Side-chain swaps in a nanobody against RecX

A binder for this site on the regulatory protein RecX has to cover greasy side chains that lie among charged ones, on a largely helical surface. Burying the nonpolar groups is favorable, but charges stripped of water need new partners. The binder here is a nanobody of 119 residues, numbered sequentially along the chain and not by an antibody scheme. All structures are computed, and every statement about binding comes from a prediction for the interface, not a measurement.

Target sequence: MTESTSRRPAYARLLDRAVRILAVRDHSEQELRRKLAAPIMGKNGPEEIDATAEDYERVIAWCHEHGYLDDSRFVARFIASRSRKGYGPARIRQELNQKGISREATEKAMRECDIDWCALARDQATRKYGEPLPTVFSEKVKIQRFLLYRGYLMEDIQEIWRNFAD

Starting nanobody: QVQLVESGGGLVQPGGSLRLSCAASGSISSLAIIGWYRQAPGEQRESVASMLPSDITNYADSVKGRFTISRDNAKNTVALQMNSLKPEDTAVYYCHAIRMYRGDRWPYWGQGTQVTVSS

Structure prediction before any mutation:
């Protein structure tokens, strides 16, 4: 062999990149695939990615084998984290869809989570508007719009005024 | 918790060699990445060499062919053999590792060891 190559195989470079991405935070499989396919900015602009489809699949399989990818874990943690930040189920479903999580997987995780969305909606409302919550119609509409923006469902929002010992 | 301690730095003439060693207080076989970074005065810290659990290695272009990363899982050490050293290799060299487990991440840094290449 008379030629020397200074470059590692595309698989090895792709795997190194994948592990570095995952070292920052957990990802869904589709999030990782998108990041790996994105051009890398070199000195002369975006660099060509010379990995084959087989290389991507090998990297993804390796990440699953080592427990570095797990969409079910990702979804469960994402729901818990976003709910703690005051976001409701409609917003979370949309965000999970954008991350490549199927509707079936999302609904399974939603059924399995032990989150009282009405109670969280009430908590968000009382944090912003005080306790007891206003009952004047114009104030109720304002609160409902705020909670809809946060991604709560009207069926849960309507129940935040229910007579309930807190 | 993993603690990383570097050793082997020092003063060397151009063309010389040094071997850096990083001792870990925990098992390195469970780390997702382990390797070396360096920082010259006034510069950003840059990756020099790294190793994955599958023994896949990565090197900065500026050190390829001159530096070799290796590890000893039984001794919980990772080493950087630095040959054909140049003045531009002068920097503080840091051992760096990341543990990943069940979706959690822990980055670790050593204190650094000075490498100086000058006549």
């Amino acid at each position: 062999m008379t030629e020397s190559t200074s470059r590692r195989p595309a698989y090895a470079r792709l795997l190194d990149r994948a592990v570095r991405i995952l070292a920052v935070r957990d990802h869904s499989e589709q999030e990782l695939r998108r990041k790996l396919a994105a051009p890398i900015m070199g000195k002369n602009g975006p660099e060509e990615i010379d990995a084959t489809a087989e290389d991507y699949e090998r990297v993804i399989a390796w990440c699953h084998e080592h427990g570095y990818l797990d969409d079910s874990r990702f979804v469960a943690r994402f729901i818990a984290s976003r709910s703690r930040k005051g976001y409701g189920p409609a917003r979370i479903r949309q965000e999970l869809n954008q991350k490549g999580i199927s509707r079936e997987a999302t609904e399974k995780a939603m059924r399995e989570c032990d989150i009282d969305w009405c109670a969280l909606a009430r908590d968000q409302a009382t944090r912003k508007y005080g306790e007891p919550l206003p009952t004047v119609f114009s104030e109720k509409v304002k609160i409902q719009r705020f909670l809809l923006y946060r991604g709560y469902l009207m069926e849960d929002i309507q129940e935040i005024w229910r007579n309930f010992a807190d | 918790q993993v603690q990383l301690v570097e050793s082997g730095g020092g003063l060397v003439q151009p063309g010389g060699s040094l071997r850096l060693s990083c001792a870990a207080s925990g098992s390195i076989s469970s780390l997702a990445i382990i390797g070396w970074y360096r920082q010259a005065p006034g510069e950003q810290r840059e990756s020099v060499a790294s190793m994955l659990p599958s023994d896949i290695t990565n090197y900065a272009d500026s050190v390829k062919g001159r530096f070799t990363i290796s590890r000893d899982n039984a001794k919980n050490t990772v080493a950087l053999q630095m040959n054909s050293l140049k003045p531009e290799d002068t920097a503080v060299y840091y051992c760096h590792a990341i543990r990943m487990y069940r979706g959690d991440r822990w980055p670790y840094w050593g204190q650094g060891t000075q490498v100086t290449v000058s006549s």

Each trial makes swaps in the template, the best nanobody so far, and is compared with it.

Trial 1 combines A32I in CDR1 with R105W in CDR3. Ala32 rests against target Tyr68, and Arg105 lies along target Ala23, Val24 and Arg25. Computed binding goes down, and the template stays. The variant has no reliable placement on the target, so its contacts cannot be read. Both swaps add nonpolar bulk, which may be hard to accommodate.

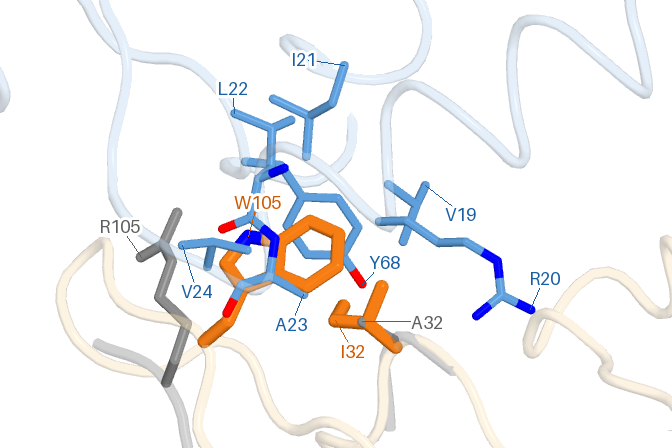
R105W and A32I overlaid on the template's pose near target Val19 to Val24 and Tyr68, with old side chains gray, new ones orange and target residues blue. Only one of the repeated predictions is pictured each time, with dashes for its possible hydrogen bonds; the text follows the consensus of the predictions, so the two can differ.

Trial 2 makes N58K in CDR2 and G103N in CDR3. Asn58 hydrogen-bonds to target Arg8 and touches Asp16, while the backbone of Gly103 hydrogen-bonds to target Arg77. The variant is predicted to bind far worse, with no dependable pose. Lysine could be repelled by Arg8, or the CDR3 loop could need a backbone shape that only glycine adopts easily.

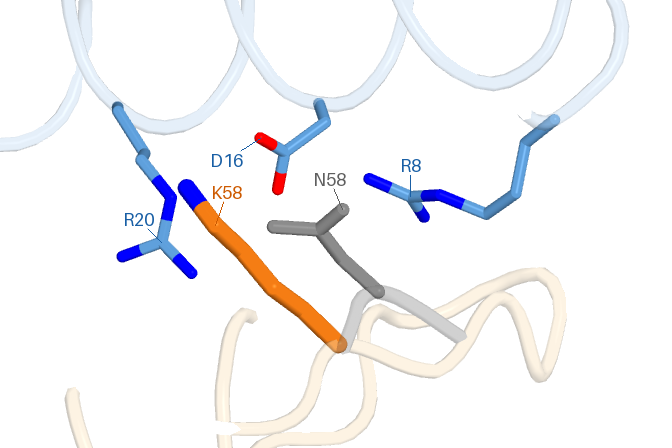
N58K beside target Arg8, Asp16 and Arg20.

Trial 3 pairs S50W with R105A. Ser50 in CDR2 hydrogen-bonds to target Arg20, and Arg105 covers the target from Ala23 to Arg25. The result is a large predicted loss, and the position of the nanobody becomes uncertain. Tryptophan may crowd a space suited to a small hydroxyl, although alanine also gives up most of the reach of arginine.

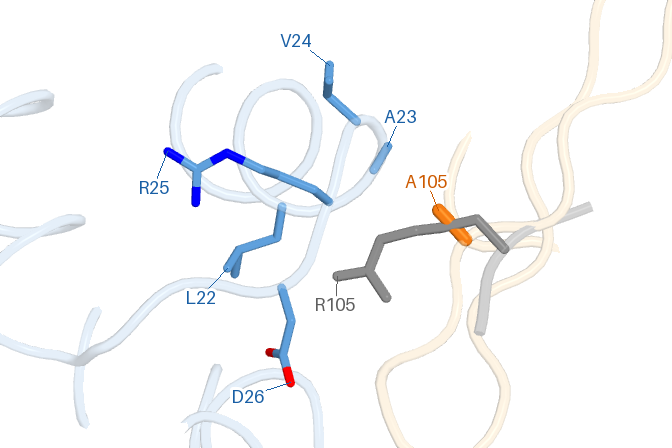
R105A next to target Leu22 through Asp26.

Trial 4 changes CDR3 with M100I and G103E. Met100 nestles against target Leu22, Ala23 and Tyr68, and Gly103 has its backbone bond to target Arg77. Predicted affinity decreases sharply, and no trustworthy complex emerges. Glutamate might seem a natural partner for Arg77, but any such attraction may be outweighed by losing glycine or by the stiffer, branched isoleucine.

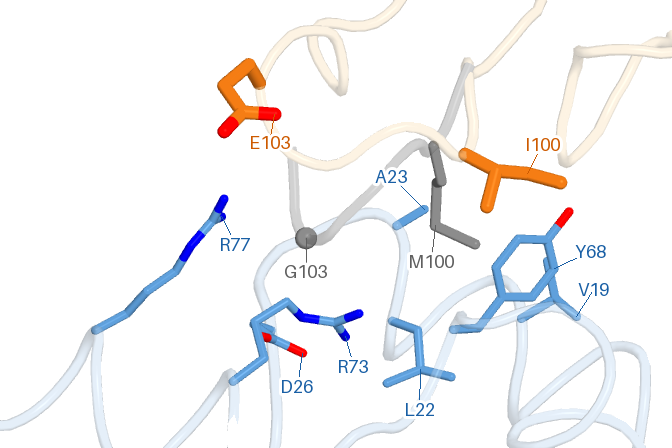
M100I and G103E superposed on the template's pose, with target Leu22, Ala23, Tyr68 and Arg77.

Trial 5 introduces I33L in CDR1 and T57Y in CDR2. Ile33 sits against target Val19 and Arg20, and the backbone of Thr57 hydrogen-bonds to target Arg8. Computed binding goes up, and this variant becomes the template. Leu33 keeps the same partners, while Tyr57 only grazes target Ala12. Moving the branch point outward may let leucine fit more comfortably, but the contacts give no clear explanation and neither swap is isolated.

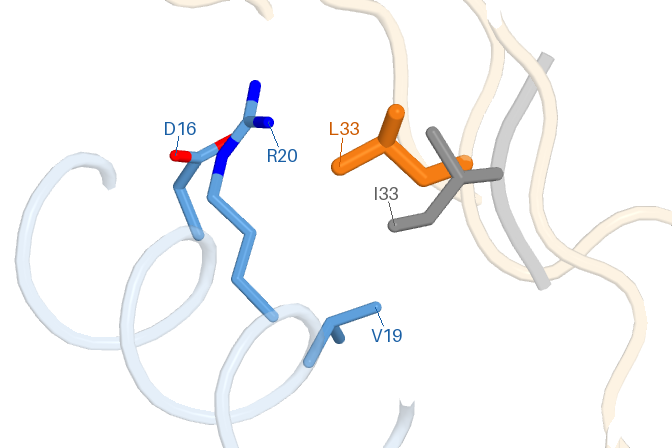
I33L among target Asp16, Val19 and Arg20.

Trial 6 applies I98M and G103H to CDR3. Ile98 touches target Ala23, and Gly103 still bonds to target Arg77. This pair is predicted to bind much worse and cannot be placed with confidence. Methionine preserves the nonpolar character of position 98, so suspicion leans toward the ring replacing glycine, without proof.

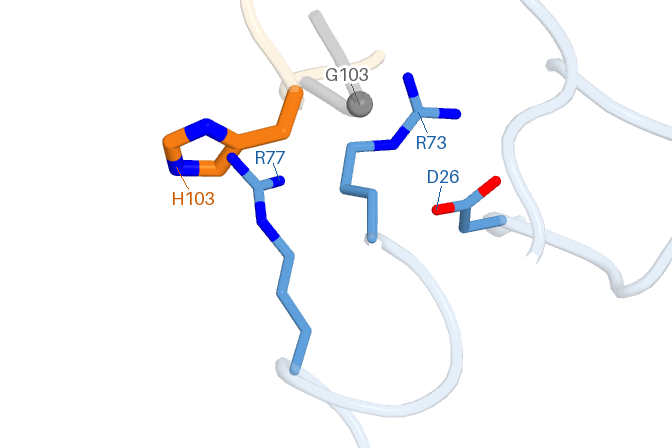
G103H laid onto the template's pose near target Asp26, Arg73 and Arg77.

Trial 7 tests G103A with R105H. Besides the Gly103 bond to target Arg77, this touches Arg105, which in this template runs along target Leu22 to Asp26 and hydrogen-bonds to the Leu22 backbone. Computed binding falls steeply, leaving no well-defined pose. Alanine adds only a methyl group, so if position 103 is responsible, backbone freedom may matter more than room. Histidine could also contribute.

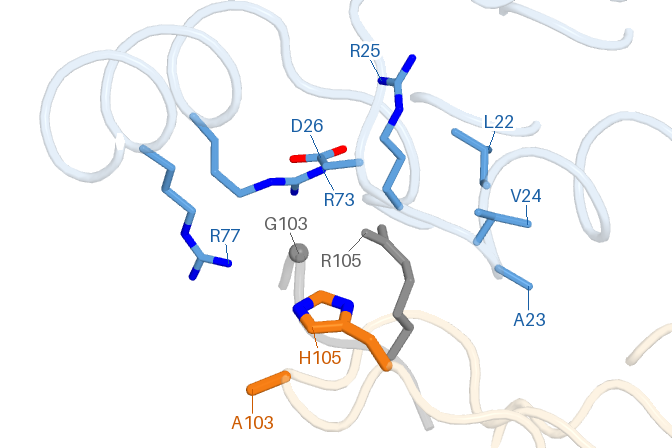
R105H and G103A overlaid on the template's pose, with target Leu22 to Asp26, Arg73 and Arg77.

Trial 8 combines the reversal Y57T with M100L. Tyr57 brushes target Ala12, and Met100 contacts target Val19, Leu22 and Tyr68. A large predicted loss follows. Thr57 also brushes Ala12, and Leu100 keeps the partners of methionine while adding Ala23. Elsewhere, binder Arg102 gains a backbone bond to target Arg73, but Gly103 loses its bond to Arg77, Leu33 leaves Arg20 and Asn58 leaves Asp16. Branching at position 100 may shift the whole nanobody, though removing tyrosine could matter too.

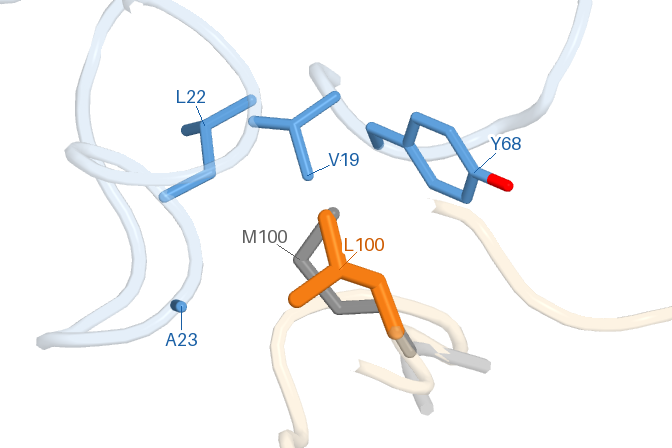
M100L against target Val19, Leu22, Ala23 and Tyr68.

Trial 9 makes I98G and R102K in CDR3. Ile98 covers target Ala23, and Arg102 hydrogen-bonds through its backbone to target Arg77. Predicted affinity decreases greatly, and the modelled arrangement is unreliable. Lysine retains both the charge and the backbone groups, so the likelier cause is glycine, which removes a nonpolar contact and may loosen the base of the loop.

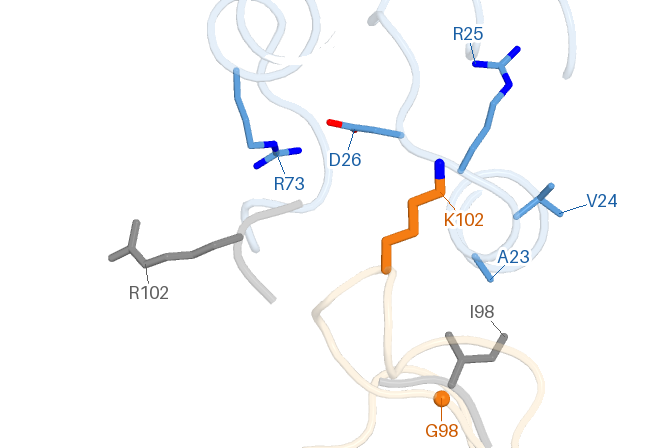
R102K and I98G superposed on the template's pose, near target Ala23 to Asp26 and Arg73.

Trial 10 alters CDR2 with S50Q and P53H. Ser50 now hydrogen-bonds to target Asp16, and Pro53 leans on target Trp62. The variant is predicted to bind far worse. His53 still meets Trp62, but Gln50 lacks the Asp16 bond and only skims target Arg20, which binder Leu33 no longer contacts. As with tryptophan, a larger residue at position 50 may not fit, and losing proline may also relax the loop.

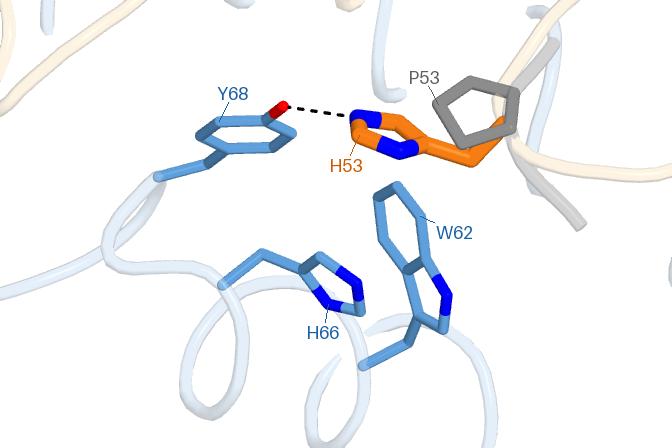
P53H beside target Trp62, His66 and Tyr68.

Trial 11 brings D55R and I56K into CDR2. Asp55 has no consistent target partner, whereas Ile56 lies against target Ala12 and Leu15. Computed binding goes down a long way. Arg55 finds no steady partner either, and Lys56 contacts target Tyr11 instead. Binder Asn58 gains a hydrogen bond to target Asp16, while Arg102 loses its bond to Arg77. Abandoning the nonpolar patch, or adding positive charge near an arginine-rich helix, could explain the drop.

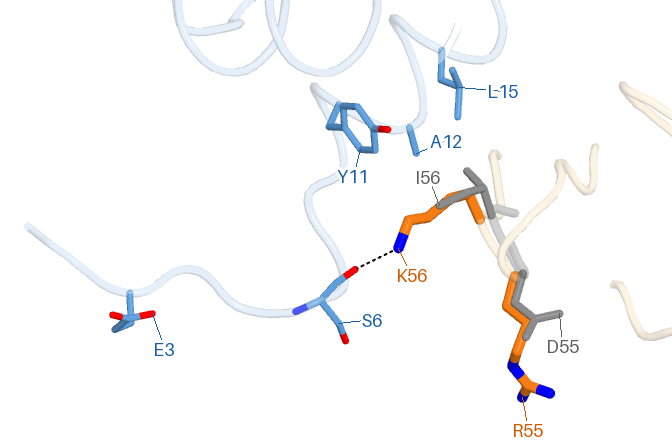
I56K and D55R with target Ser6, Tyr11, Ala12 and Leu15.

Trial 12 pairs D55N with R105S. Asp55 makes no lasting contact, and Arg105 spans target Leu22 to Asp26, bonded to the Leu22 backbone. Predicted affinity increases, so both swaps enter the template. Asn55 remains without a partner, while Ser105 touches target Ala23 and hydrogen-bonds to its backbone. The broad reach of arginine is therefore dispensable here. A compact polar group may suit this spot, which would fit the earlier losses with alanine and with bulky rings, though all came with a second swap.

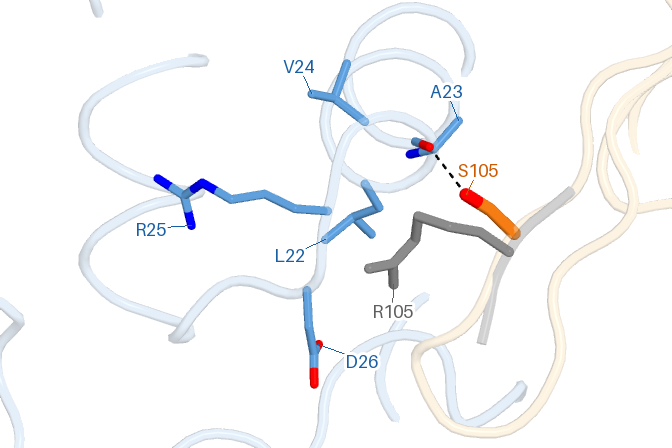
R105S alongside target Leu22 through Asp26.

Trial 13 makes the reversal L33I together with N58D. Leu33 contacts target Val19 and Arg20, and Asn58 lies against target Ala12, Arg13 and Asp16. The prediction is a large loss. Ile33 keeps the same neighbors, and Asp58 forms a salt bridge with target Arg8 but sits close to the like charge of Asp16. Binder Tyr37 and Ser47 lose hold of target Arg20, and Ser50 loses its bond to Asp16. The new salt bridge seems to come at the expense of the surrounding polar network.

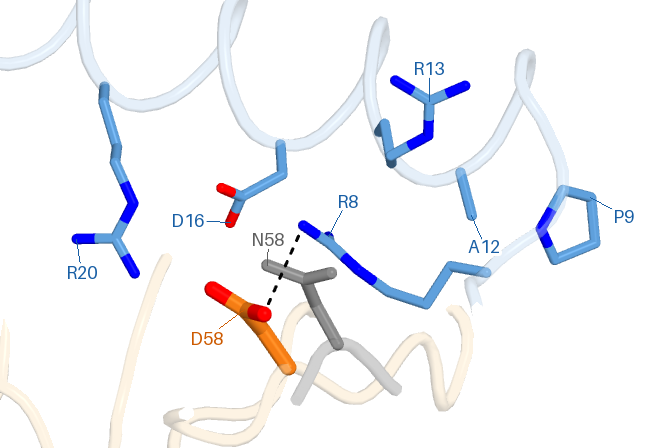
N58D among target Arg8, Ala12, Arg13, Asp16 and Arg20.

Trial 14 combines I56N with G103N. Ile56 covers target Tyr11, Ala12 and Leu15, and the Gly103 backbone bonds to target Arg77. Computed binding drops heavily, and no pose can be trusted. An amide is probably a poor cover for that nonpolar patch, but G103N also featured in an earlier large predicted loss, so the cause is unresolved.

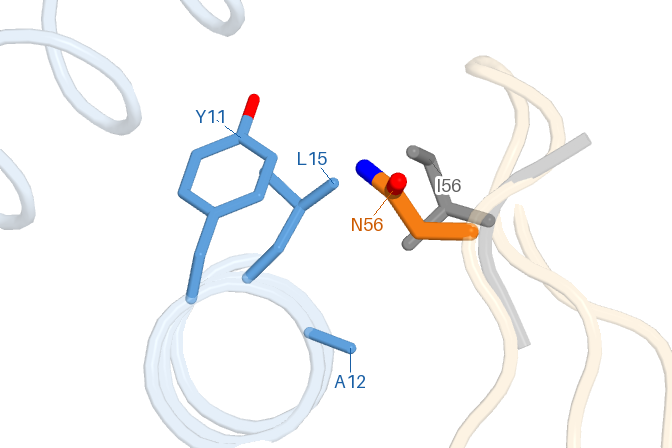
I56N laid onto the template's pose beside target Tyr11, Ala12 and Leu15.

Trial 15 tries the reversal N55D with P107H in CDR3. Neither Asn55 nor Pro107 contacts the target consistently. This variant is predicted to bind better and becomes the template. Asp55 still has no partner, but His107 hydrogen-bonds to the backbone of target Ala23. Binder Asn58 also gains a bond to the target Ala12 backbone, and Met100 gains contact with Val19. Histidine offers a hydrogen-bond donor that proline lacks, a plausible source of the gain, although it is not tested alone.

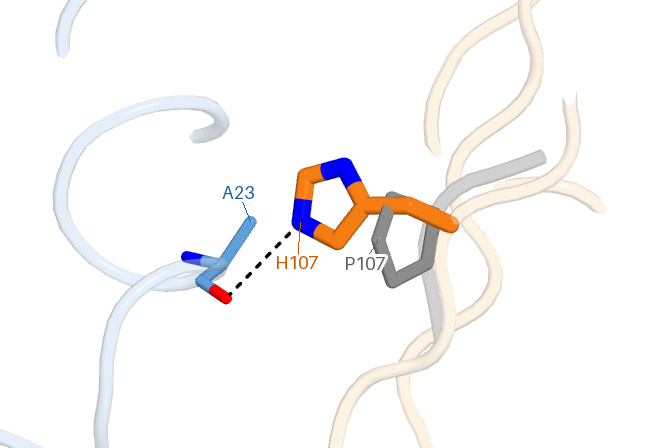
P107H next to target Ala23.

Trial 16 introduces A32Y and M100W. Ala32 touches target Tyr68, and Met100 fits among target Val19, Leu22, Ala23 and Tyr68. Predicted affinity decreases substantially. Tyr32 keeps Tyr68 and reaches Val19, bonding to its backbone, but Trp100 contacts only target Gly67 and Tyr68. Binder Leu52 loses target Val19, and Asn58 trades its Ala12 backbone bond for one to Asp16. The rings probably compete for space, forcing position 100 out of the patch that flexible methionine fills.

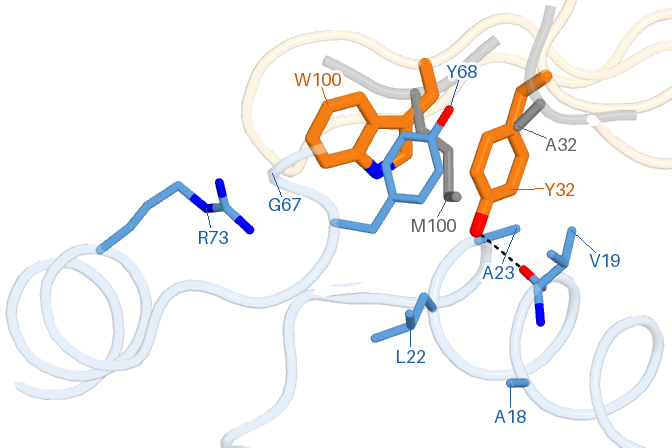
M100W and A32Y near target Val19, Leu22, Ala23, Gly67 and Tyr68.

Trial 17 pairs L33I with N58H. Leu33 rests against target Val19 and Arg20, while Asn58 hydrogen-bonds to the backbone of target Ala12 and Arg13 and touches Asp16. Computed binding goes down. Ile33 retains its partners, and His58 contacts Arg13 and Asp16 without the backbone bonds. Binder Met100 also slips off target Val19. The ring apparently cannot reproduce the geometry of the amide, though isoleucine may share responsibility.

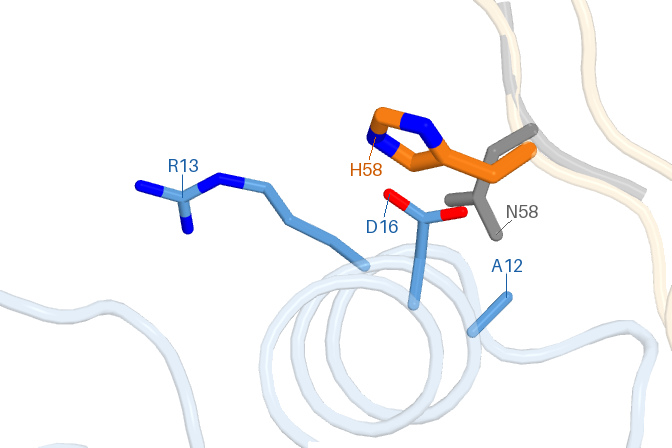
N58H with target Ala12, Arg13 and Asp16.

Trial 18 makes N58W and G103R. Asn58 holds the backbone of target Ala12 and Arg13, and Gly103 now only lightly contacts target Asp26, Arg73 and Arg77. The variant is predicted to bind much worse and has no credible placement. Tryptophan is probably too large for the asparagine site, and arginine would both restrict the loop and bring positive charge toward the target's arginines.

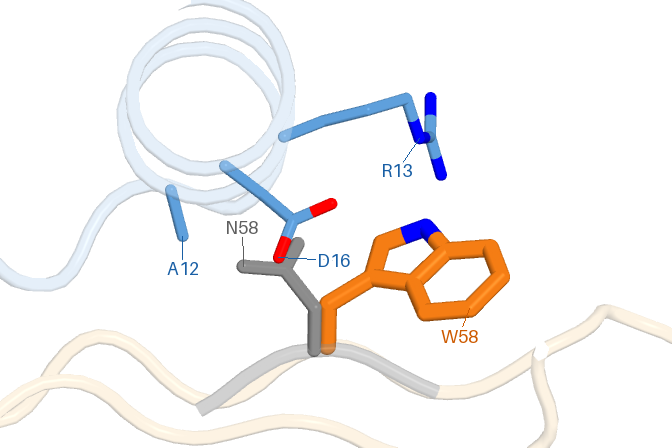
N58W overlaid on the template's pose beside target Ala12, Arg13 and Asp16.

The best design overall is the template from trial 15, carrying I33L, T57Y, R105S and P107H, with position 55 back at aspartate. It is predicted to bind far better than the starting nanobody, and its interface is modelled with confidence.

Final nanobody: QVQLVESGGGLVQPGGSLRLSCAASGSISSLALIGWYRQAPGEQRESVASMLPSDIYNYADSVKGRFTISRDNAKNTVALQMNSLKPEDTAVYYCHAIRMYRGDSWHYWGQGTQVTVSS

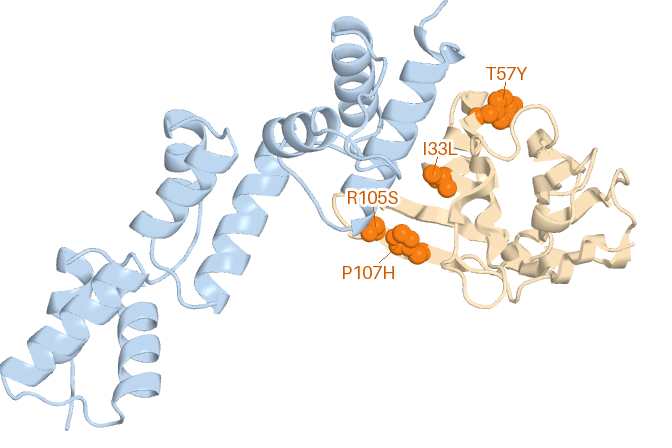
The whole final complex, with the target pale blue, the binder pale orange and side chains that differ from the start as orange spheres.

On this target, the predictions favor nonpolar side chains of modest size over the greasy surface. Binder Ile56 and Leu52 cover the stretch from target Ala12 to Val19, Leu33 meets Val19 and Arg20, and Pro53 rests on Trp62. The unbranched binder Met100 fits among target Val19, Leu22, Ala23 and Tyr68, flanked by Ile98 on Ala23 and the small Ala32 on Tyr68.

Around that core, the predictions favor well-placed hydrogen bonds, often from short neutral side chains. Binder Ser50 bonds to target Asp16, and framework Tyr37 and Ser47 bond to Arg20. Binder Asn58 engages the target backbone at Ala12 and Arg13, as Ser105 and His107 do at Ala23. Target Arg77 is held by the backbone of binder Arg102 and a salt bridge from Asp104.

The predictions disfavor replacing Gly103 or Asn58, enlarging Ala32 or Ser50, putting polar residues at position 56, changing Ile98, and using branched or aromatic residues at position 100. Every swap is tested alongside another, so these preferences are inferences, best supported where the pattern recurs, as at binder positions 103, 58 and 100.